The starting design is a 78-residue helical minibinder that lays its first two helices against a MarR family DNA-binding transcriptional regulator from Kineococcus. The structures and binding outcomes described here all come from computational prediction, not experiment.

Target sequence: MSTEDLAHDLRLVVGALSRSVNAQNTLSPIRSVVLGTLAREGAMTSSDLAARRRVRPQTMAVTVKELLGLGYLTTRAHPVDGRKVLLDLSPAGREAIAADRAGRVGRLADGLRAHVGAGDLAVLTDAVHVLAALAERLGGPLDEPLATVRPTPWDAPGDGSAARDD

Starting design: MSEEFEKELEELLDVLDKMLNEALKEGDKEAKEKVKDTALYISMLQEGGYATPKLEEKVLNAKTPEEKLQLIIDYFNP

Computed backbone of the complex, before any changes:
């Protein structure tokens, strides 16, 4: 099995899981992306959002207008060009994206509980830590630390004395 | 992603722009939401790494913009 084959399979599986988790959420896909981008990257203009997400300016403008109407965004004057408006999350917007993220986690957790046995959960936890390290090398720190701890390496000749050499 | 598929995605975005304008004029809230979400799906395909060769082939071989858009929608809503 080549590294290229593994990379192909990883892209395939990650894409499939992402689409399944994202298919039914409390926010529509585009609303989730806009609120999520502001949460991660801070305030920016509608034009900045459109460019960042590769969405046509009119589509972004319509989306921003809707989110403002829902009370999910706040505005303030751009510090350099007063004709431009900086967009940021309102408290309600922060709550909305947090609920959306919790729903995605819950959906995935339900799938894991229904279809993945305890031994395989340990394998997945180990794999997630490997992938997190890769993601950090490729794109910098994750938005938040992982909640799980990498399992004890039971398939290695490990005991308490080996850990002291670390 | 092939240059042919990249060009097709840009043409579909032009179709979606027209559909968005029509939905806004008619006050069709459901159509407006569908168009906006579909435009996001296309932007995700344009970022690279998210399209499979199978999807590219299906979209390029479909006969109408409507069929192409539905294939993309189905891809993101399995």
């Amino acid at each position: 099995m080549s590294t290229e084959d593994l990379a192909h399979d990883l892209r395939l599986v990650v894409g499939a899981l992402s689409r399944s988790v994202n298919a039914q959420n409390t926010l529509s896909p585009i609303r989730s992306v806009v609120l999520g981008t502001l949460a991660r990257e801070g305030a920016m203009t509608s034009s900045d959002l459109a460019a960042r997400r590769r969405v046509r300016p009119q589509t972004m403008a319509v989306t921003v207008k809707e989110l403002l109407g829902l009370g999910y965004l706040t505005t303030r004057a751009h510090p350099v060009d007063g004709r431009k408006v900086l967009l940021d999350l309102s408290p309600a917007g922060r709550e909305a994206i947090a609920a959306d993220r919790a729903g995605r986690v819950g959906r995935l957790a339900d799938g894991l509980r229904a279809h993945v046995g305890a031994g395989d959960l340990a394998v997945l936890t180990d794999a997630v830590h490997v992938l997190a390290a890769l993601a950090e090398r490729l794109g910098g720190p994750l938005d938040e630390p992982l909640a799980t701890v990498r399992p004890t390496p039971w398939d290695a000749p490990g005991d308490g004395s080996a850990a002291r050499d670390d | 992603m092939s240059e042919e598929f990249e060009k097709e995605l840009e043409e579909l975005l032009d179709v979606l722009d027209k559909m968005l304008n029509e939905a806004l004029k008619e006050g069709d809230k459901e159509a407006k939401e569908k168009v906006k979400d579909t435009a996001l799906y296309i932007s995700m395909l344009q970022e690279g790494g998210y399209a499979t060769p199978k999807l590219e082939e299906k979209v390029l071989n479909a006969k109408t913009p409507e069929e192409k858009l539905q294939l993309i929608i189905d891809y993101f809503n399995p």

From the binder's first helix, Glu10, Asp14 and Asp17 form salt bridges with Arg56 in a target loop, while Leu20, Asn21 and Leu24 follow the target helix carrying Gln58, Thr59 and Val62. The second helix covers the target's Pro29, Ile30 and Val33 and offers two lysines to its Glu66. Farther along, the binder's Gly49 backbone meets target Arg11, and its C-terminal end rests against target Arg19. Each mutant is made from the running best, initially this design, and compared with it.

## Mutant 1: D14E and K36M

D14E with K36M is far less likely to bind, by the model. The binder's Asp14 pairs with target Arg56, and its Lys36 lies across target Ile30, Thr59 and Val62 while bridging to Glu66. Glutamate keeps the charge but lengthens the reach, and methionine keeps a long chain but drops the charge. The mutant cannot be placed reliably, so its contacts are unknown and neither substitution can be singled out.

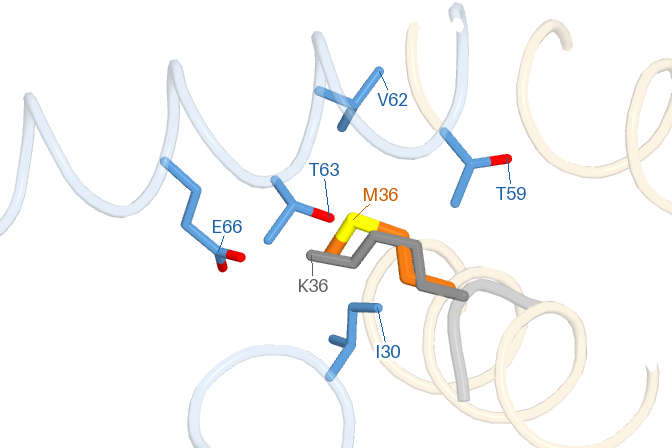
K36M beside target Ile30, Thr59, Val62, Thr63 and Glu66, with the old side chain gray, the new one orange and target residues blue. Throughout, dashed lines are the polar contacts of just the one model drawn; the text goes by what most predictions agree on, which may be fewer bonds.

## Mutant 2: E33Q and Y41K

Combining E33Q and Y41K is expected to reduce affinity sharply, and no trustworthy binding arrangement emerges. In the running best, Glu33 pairs with target Arg31 but lies near the like-charged Glu66, and Tyr41 rests against target Pro29. Glutamine would remove both attraction and repulsion, while lysine replaces a flat ring with a flexible, charged chain. Either could contribute.

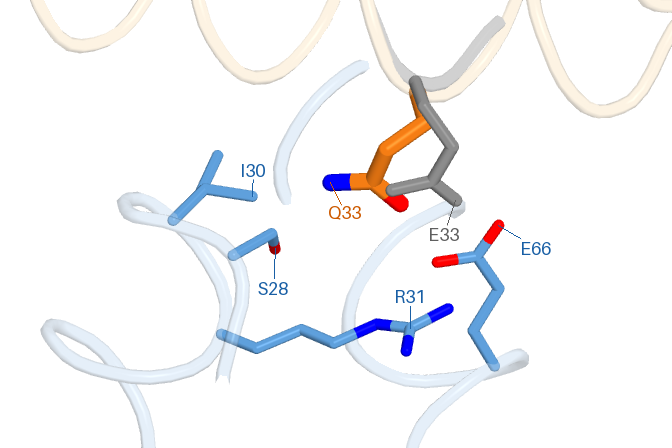
E33Q laid onto the earlier design's pose, near target Ser28, Ile30, Arg31 and Glu66.

## Mutant 3: Q46N

Q46N leaves predicted affinity about where it was. The binder's Gln46 hydrogen-bonds to target Arg54 through its backbone, and asparagine does the same, which probably explains why shortening the side chain matters little. Gln46 stays.

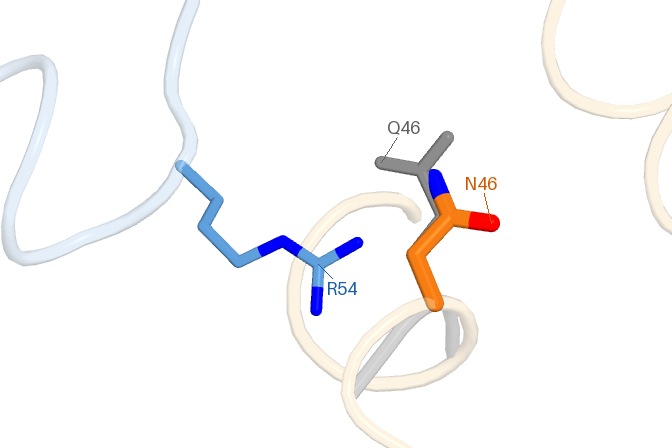
Q46N next to target Arg54.

## Mutant 4: G49F

With G49F, the design is far more likely to bind, by the model. The binder's loop glycine offers only a backbone hydrogen bond to target Arg11. Phenylalanine keeps that bond and adds a ring against Arg11 and Val14. The neighbouring binder residue Tyr50 also engages, touching target Gly15 and Arg19 and hydrogen-bonding to Ser18, although binder Leu20 slips off target Thr59. The gain plausibly comes from seating this loop along the target helix. G49F is carried forward.

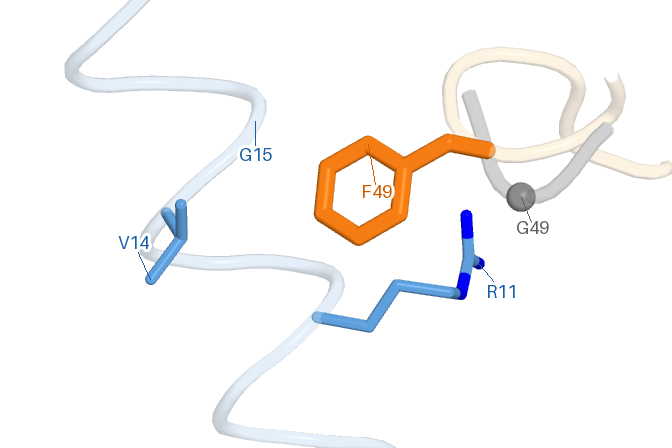
G49F with target Arg11, Val14 and Gly15.

## Mutant 5: P78A

P78A is expected to reduce affinity. The binder's terminal proline sits against target Arg19 and Ser20, whereas alanine only grazes Ser20. Binder Leu20 regains target Thr59, but the smaller surface at the chain end, perhaps with greater flexibility, seems to cost more. Pro78 is retained.

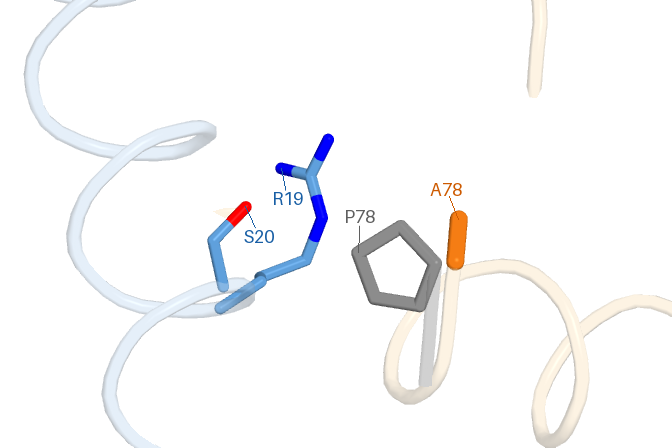
P78A near target Arg19 and Ser20.

## Mutant 6: Y41L

Y41L makes binding much less likely, by the model. Tyr41 in the binder's second helix lies against target Pro29, but leucine finds no lasting partner. The binder's Pro78 also leaves target Arg19 and Ser20, while its Ser43 gains a hydrogen bond to the backbone of target Arg54. Aromatic rings stack well on proline, and this single substitution suggests that being hydrophobic is not enough here. Tyr41 stays.

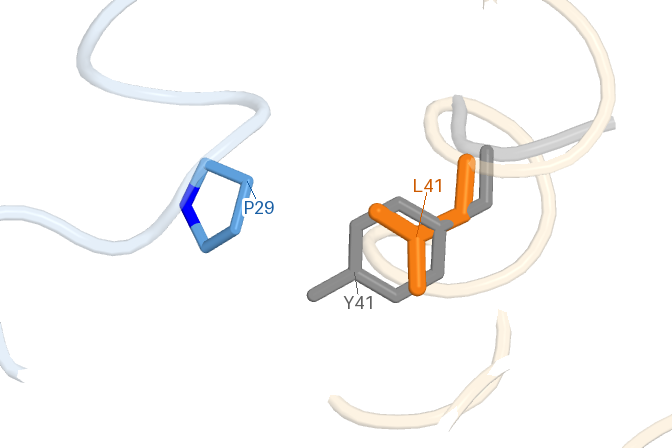
Y41L beside target Pro29.

## Mutant 7: L13N and K32Q

Together, L13N and K32Q are expected to enhance affinity. In the binder's first helix, Leu13 leans on target Arg56, which asparagine only brushes. In the second, Lys32 touches target Val62 and pairs with Glu66, while glutamine keeps just a glancing contact with Val62. Binder Leu20 recovers target Thr59, but the contacts otherwise diminish and do not really explain the gain. Both substitutions enter the running best, with no way to divide the credit.

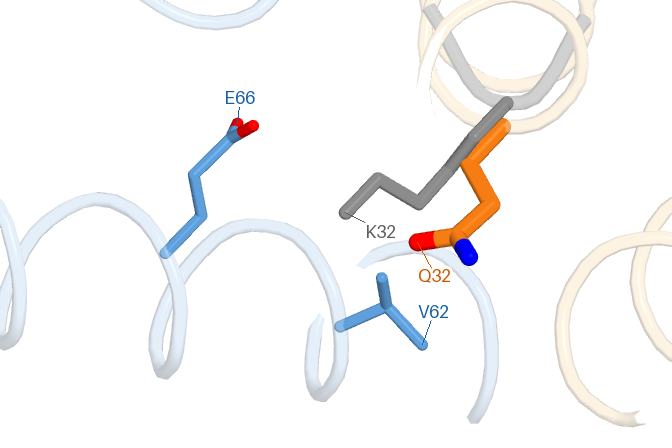
K32Q with target Val62 and Glu66.

## Mutant 8: D14W and Q46S

Predicted affinity falls with D14W and Q46S. Tryptophan gives up Asp14's salt bridge to target Arg56 without finding another stable contact, and the binder's Glu10 loses its bridge to that arginine too. Serine drops Gln46's faint contact with target Arg54, though binder Ser43 gains a bond to the Arg54 backbone. Weaker charge pairing around Arg56 is the likelier cause, but it is not isolated. Neither substitution is kept.

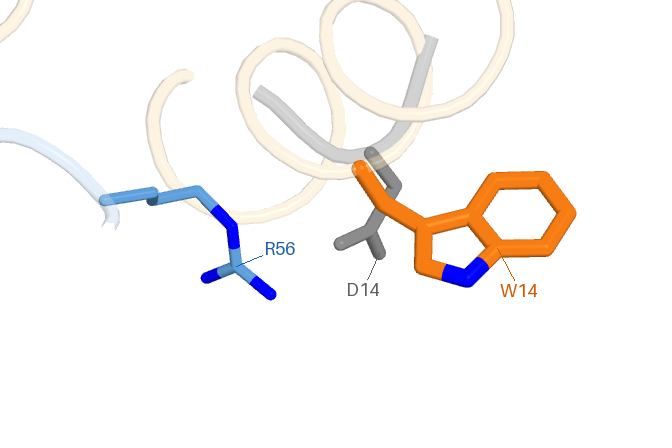
D14W next to target Arg56.

## Mutant 9: L20I and D37E

The mutant carrying L20I and D37E is less likely to bind, by the model. The branched isoleucine keeps Leu20's contact with target Gln58 but trades Thr59 for Val62. Glutamate still touches target Pro29, yet loses Asp37's hydrogen bond to the Ile30 backbone, possibly because it is too long. Other contacts shift both ways, including loss of the bridge from binder Glu33 to target Arg31. The running best stands.

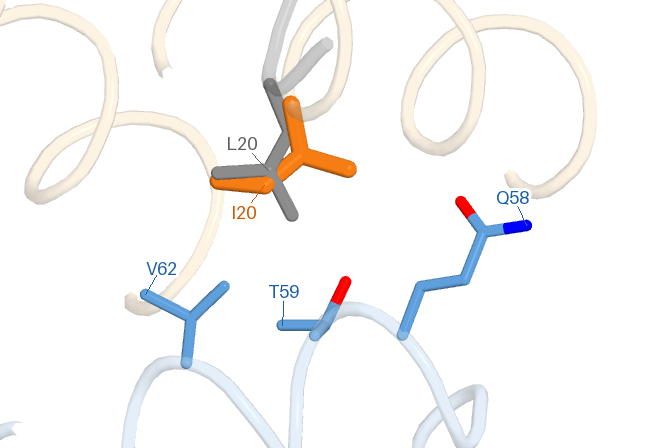
L20I among target Gln58, Thr59 and Val62.

## Mutant 10: N21G and D37F

N21G plus D37F is expected to reduce affinity greatly. Glycine removes the binder's hydrogen bond from Asn21 to target Gln58 and may loosen the first helix. Phenylalanine at binder position 37 still meets target Pro29, but its ring cannot hydrogen-bond to the Ile30 backbone. Both helices thus lose a polar link, and both substitutions are dropped.

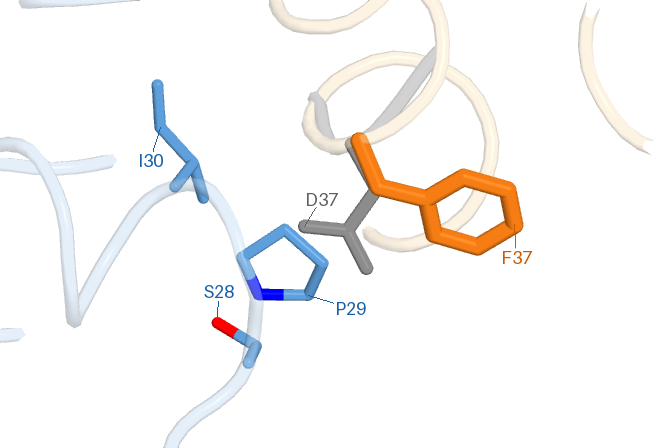
D37F near target Ser28, Pro29 and Ile30.

## Mutant 11: Y41M and P78E

By the model, Y41M with P78E is far less likely to bind. Methionine fails to keep Tyr41's contact with target Pro29, and glutamate abandons Pro78's place against target Arg19 and Ser20, forming no salt bridge despite the nearby arginine. Binder Asp37 also loses its bond to the target backbone. This agrees with the earlier single substitutions at both positions, and the two rings stay.

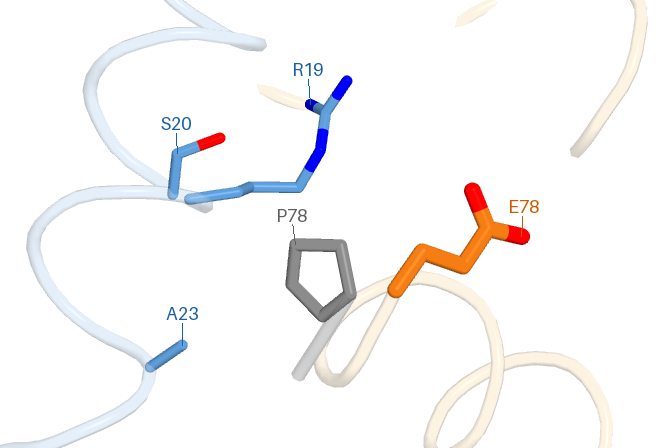
P78E with target Arg19, Ser20 and Ala23.

## Mutant 12: E10Q and E33A

E10Q and E33A together make little difference to predicted affinity. Glutamine reduces the binder's Glu10 salt bridge with target Arg56 to a light touch, though Asp14 and Asp17 remain paired there. Alanine removes both Glu33's attraction to target Arg31 and its unfavourable proximity to Glu66, effects that may cancel. This tolerance points toward Y41K as the likelier problem in mutant 2. The running best is unchanged.

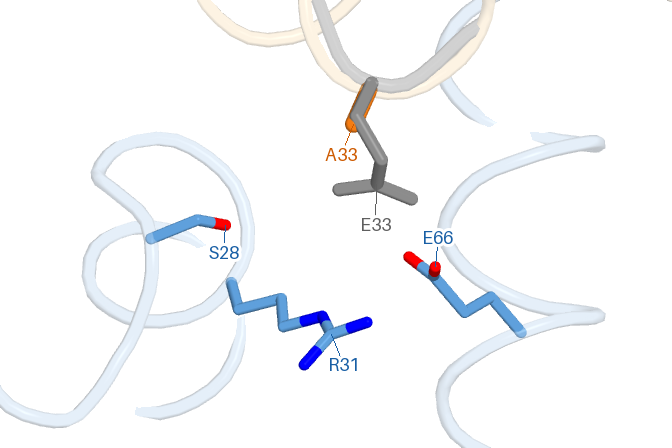
E33A near target Ser28, Arg31 and Glu66.

## Mutant 13: N13A and Y75F

With N13A and Y75F, the design is about as likely to bind as before, by the model. Alanine skims target Arg56 just as Asn13 does. In the binder's fourth helix, phenylalanine loses Tyr75's side-chain hydrogen bond to target Arg19 but preserves the backbone bond and ring contact, suggesting that the hydroxyl is dispensable. Neither substitution is adopted.

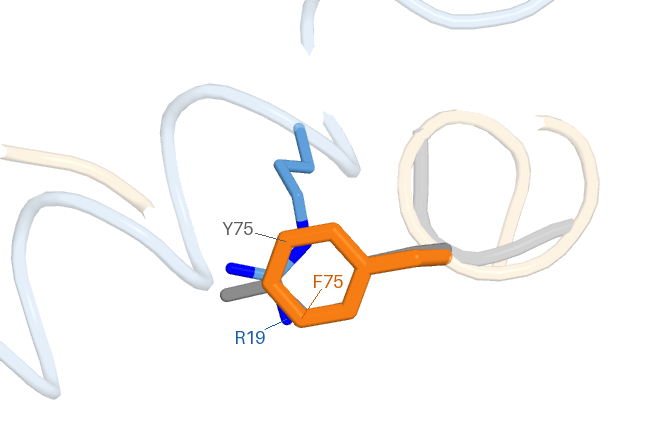
Y75F beside target Arg19.

## Mutant 14: L40A and Y50F

The pairing of L40A and Y50F is expected to enhance affinity. Alanine keeps Leu40's contacts with target Pro29 and Ile30 but no longer reaches Val33. Phenylalanine stays against target Ser18 and Arg19, giving up Tyr50's hydrogen bond to Ser18 and its contact with Gly15.

The binder's first helix also changes partners. Glu10 adds a salt bridge to target Arg54 and a backbone bond to Arg56, while Asp17 exchanges its Arg56 bridge for a hydrogen bond to Gln58. On the second helix, Glu33 loses target Arg31 and Lys36 loses Thr59. The smaller side chains may let the binder settle differently, though neither is tested alone. Both are carried forward.

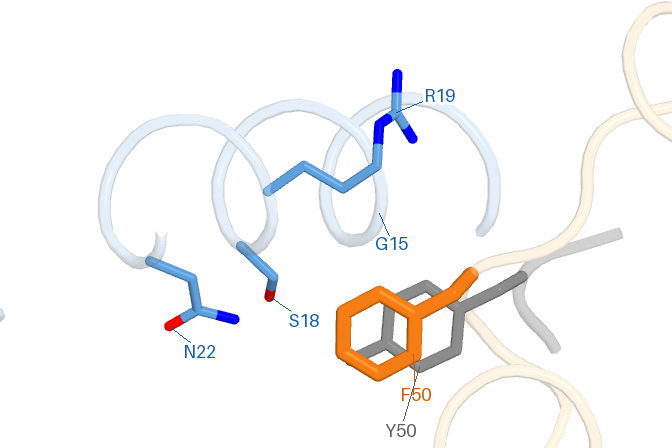
Y50F with target Gly15, Ser18, Arg19 and Asn22.

## Mutant 15: E33A and A39G

Predicted affinity holds steady with E33A and A39G. Alanine takes the binder's Glu33 charge away from target Glu66, and glycine trims Ala39's already marginal contact with target Val55 and Thr59 to Val55 alone. Binder Asp17 returns to target Arg56 and Asp37 regains the Ile30 backbone, while Met44 leaves Val33. These exchanges bring no net benefit, so the running best stands.

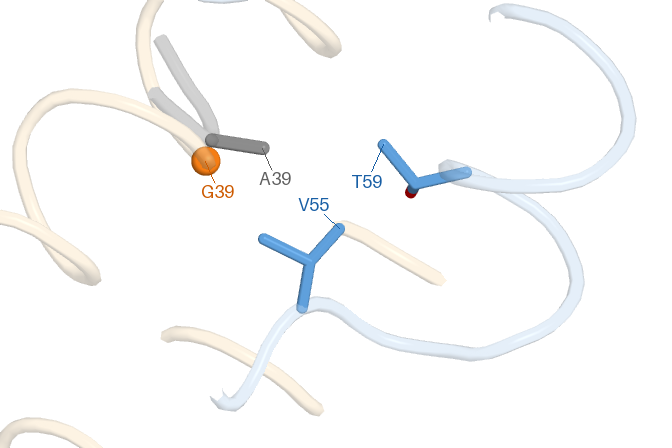
A39G near target Val55 and Thr59.

## Mutant 16: K36S and T52Q

K36S with T52Q is neither more nor less likely to bind, by the model. Serine keeps Lys36's contact with target Ile30 but loses the Glu66 salt bridge. In the binder's loop, Thr52 only grazes target Leu12, whereas glutamine rests against it and hydrogen-bonds to the Arg11 backbone. One change may offset the other, and neither is kept.

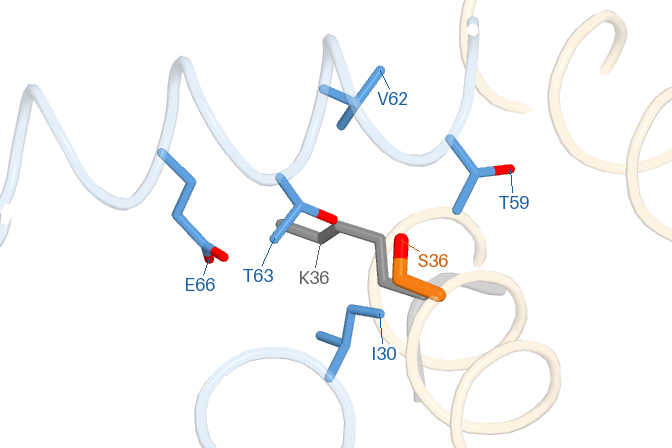
K36S with target Ile30, Thr59, Val62, Thr63 and Glu66.

## Mutant 17: E10D and E47D

E10D and E47D are expected to leave affinity essentially unchanged. The shorter Asp10 loses the binder's Glu10 salt bridges to target Arg54 and Arg56, keeping the backbone bond to Arg56. Asp47 meanwhile turns Glu47's simple contact with target Arg53 into a salt bridge, which may compensate. The pair is not carried forward.

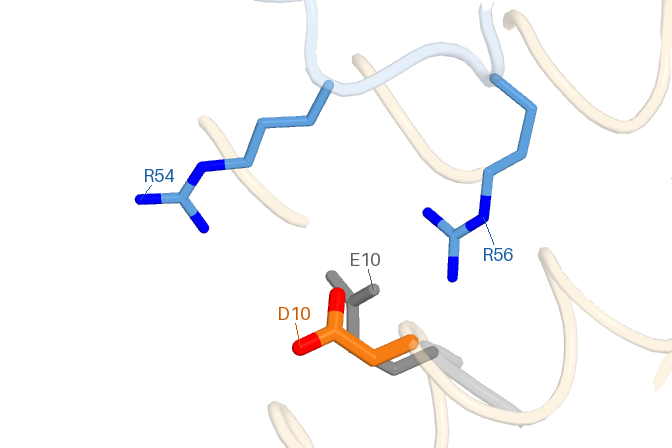
E10D beside target Arg54 and Arg56.

## What this target wants

The best design overall is mutant 14, carrying L13N, K32Q, L40A, G49F and Y50F. By the model, it is far more likely to bind than the start, and its interface is predicted with confidence.

Final design: MSEEFEKELEELNDVLDKMLNEALKEGDKEAQEKVKDTAAYISMLQEGFFATPKLEEKVLNAKTPEEKLQLIIDYFNP

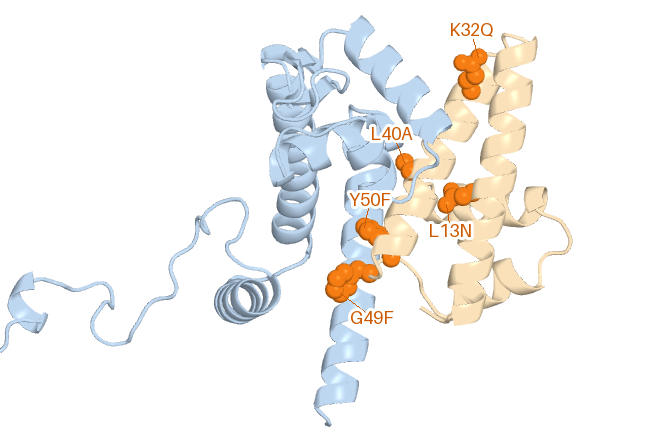
The whole final complex, with the target pale blue, the binder pale orange and side chains that differ from the start as orange spheres.

The predictions most clearly favor aromatic rings at two binder positions: Phe49 against target Arg11, and Tyr41 against target Pro29. Rings at binder positions 50 and 75 cover target Arg19 and appear not to need their hydroxyls. Proline is preferred at 78, although its contact does not persist in the final model.

Around the target's arginine-rich loop, the predictions favor keeping acidic side chains, particularly binder Asp14 facing Arg56. They also support retaining binder Leu20 and Asn21 against target Gln58, and Asp37 beside target Pro29, though the evidence for these four residues comes only from paired substitutions. Alanine suffices at binder position 40, neutral polar residues suit 13 and 32, and positions 33 and 46 appear tolerant.

The changes to avoid, by the model, are a nonaromatic residue at binder position 41, a return to glycine at 49 and replacement of Pro78, with caution about larger side chains at 14 and 37. Individual salt bridges often seem expendable, and the best-supported gain comes from laying a ring against the target's Arg11 helix.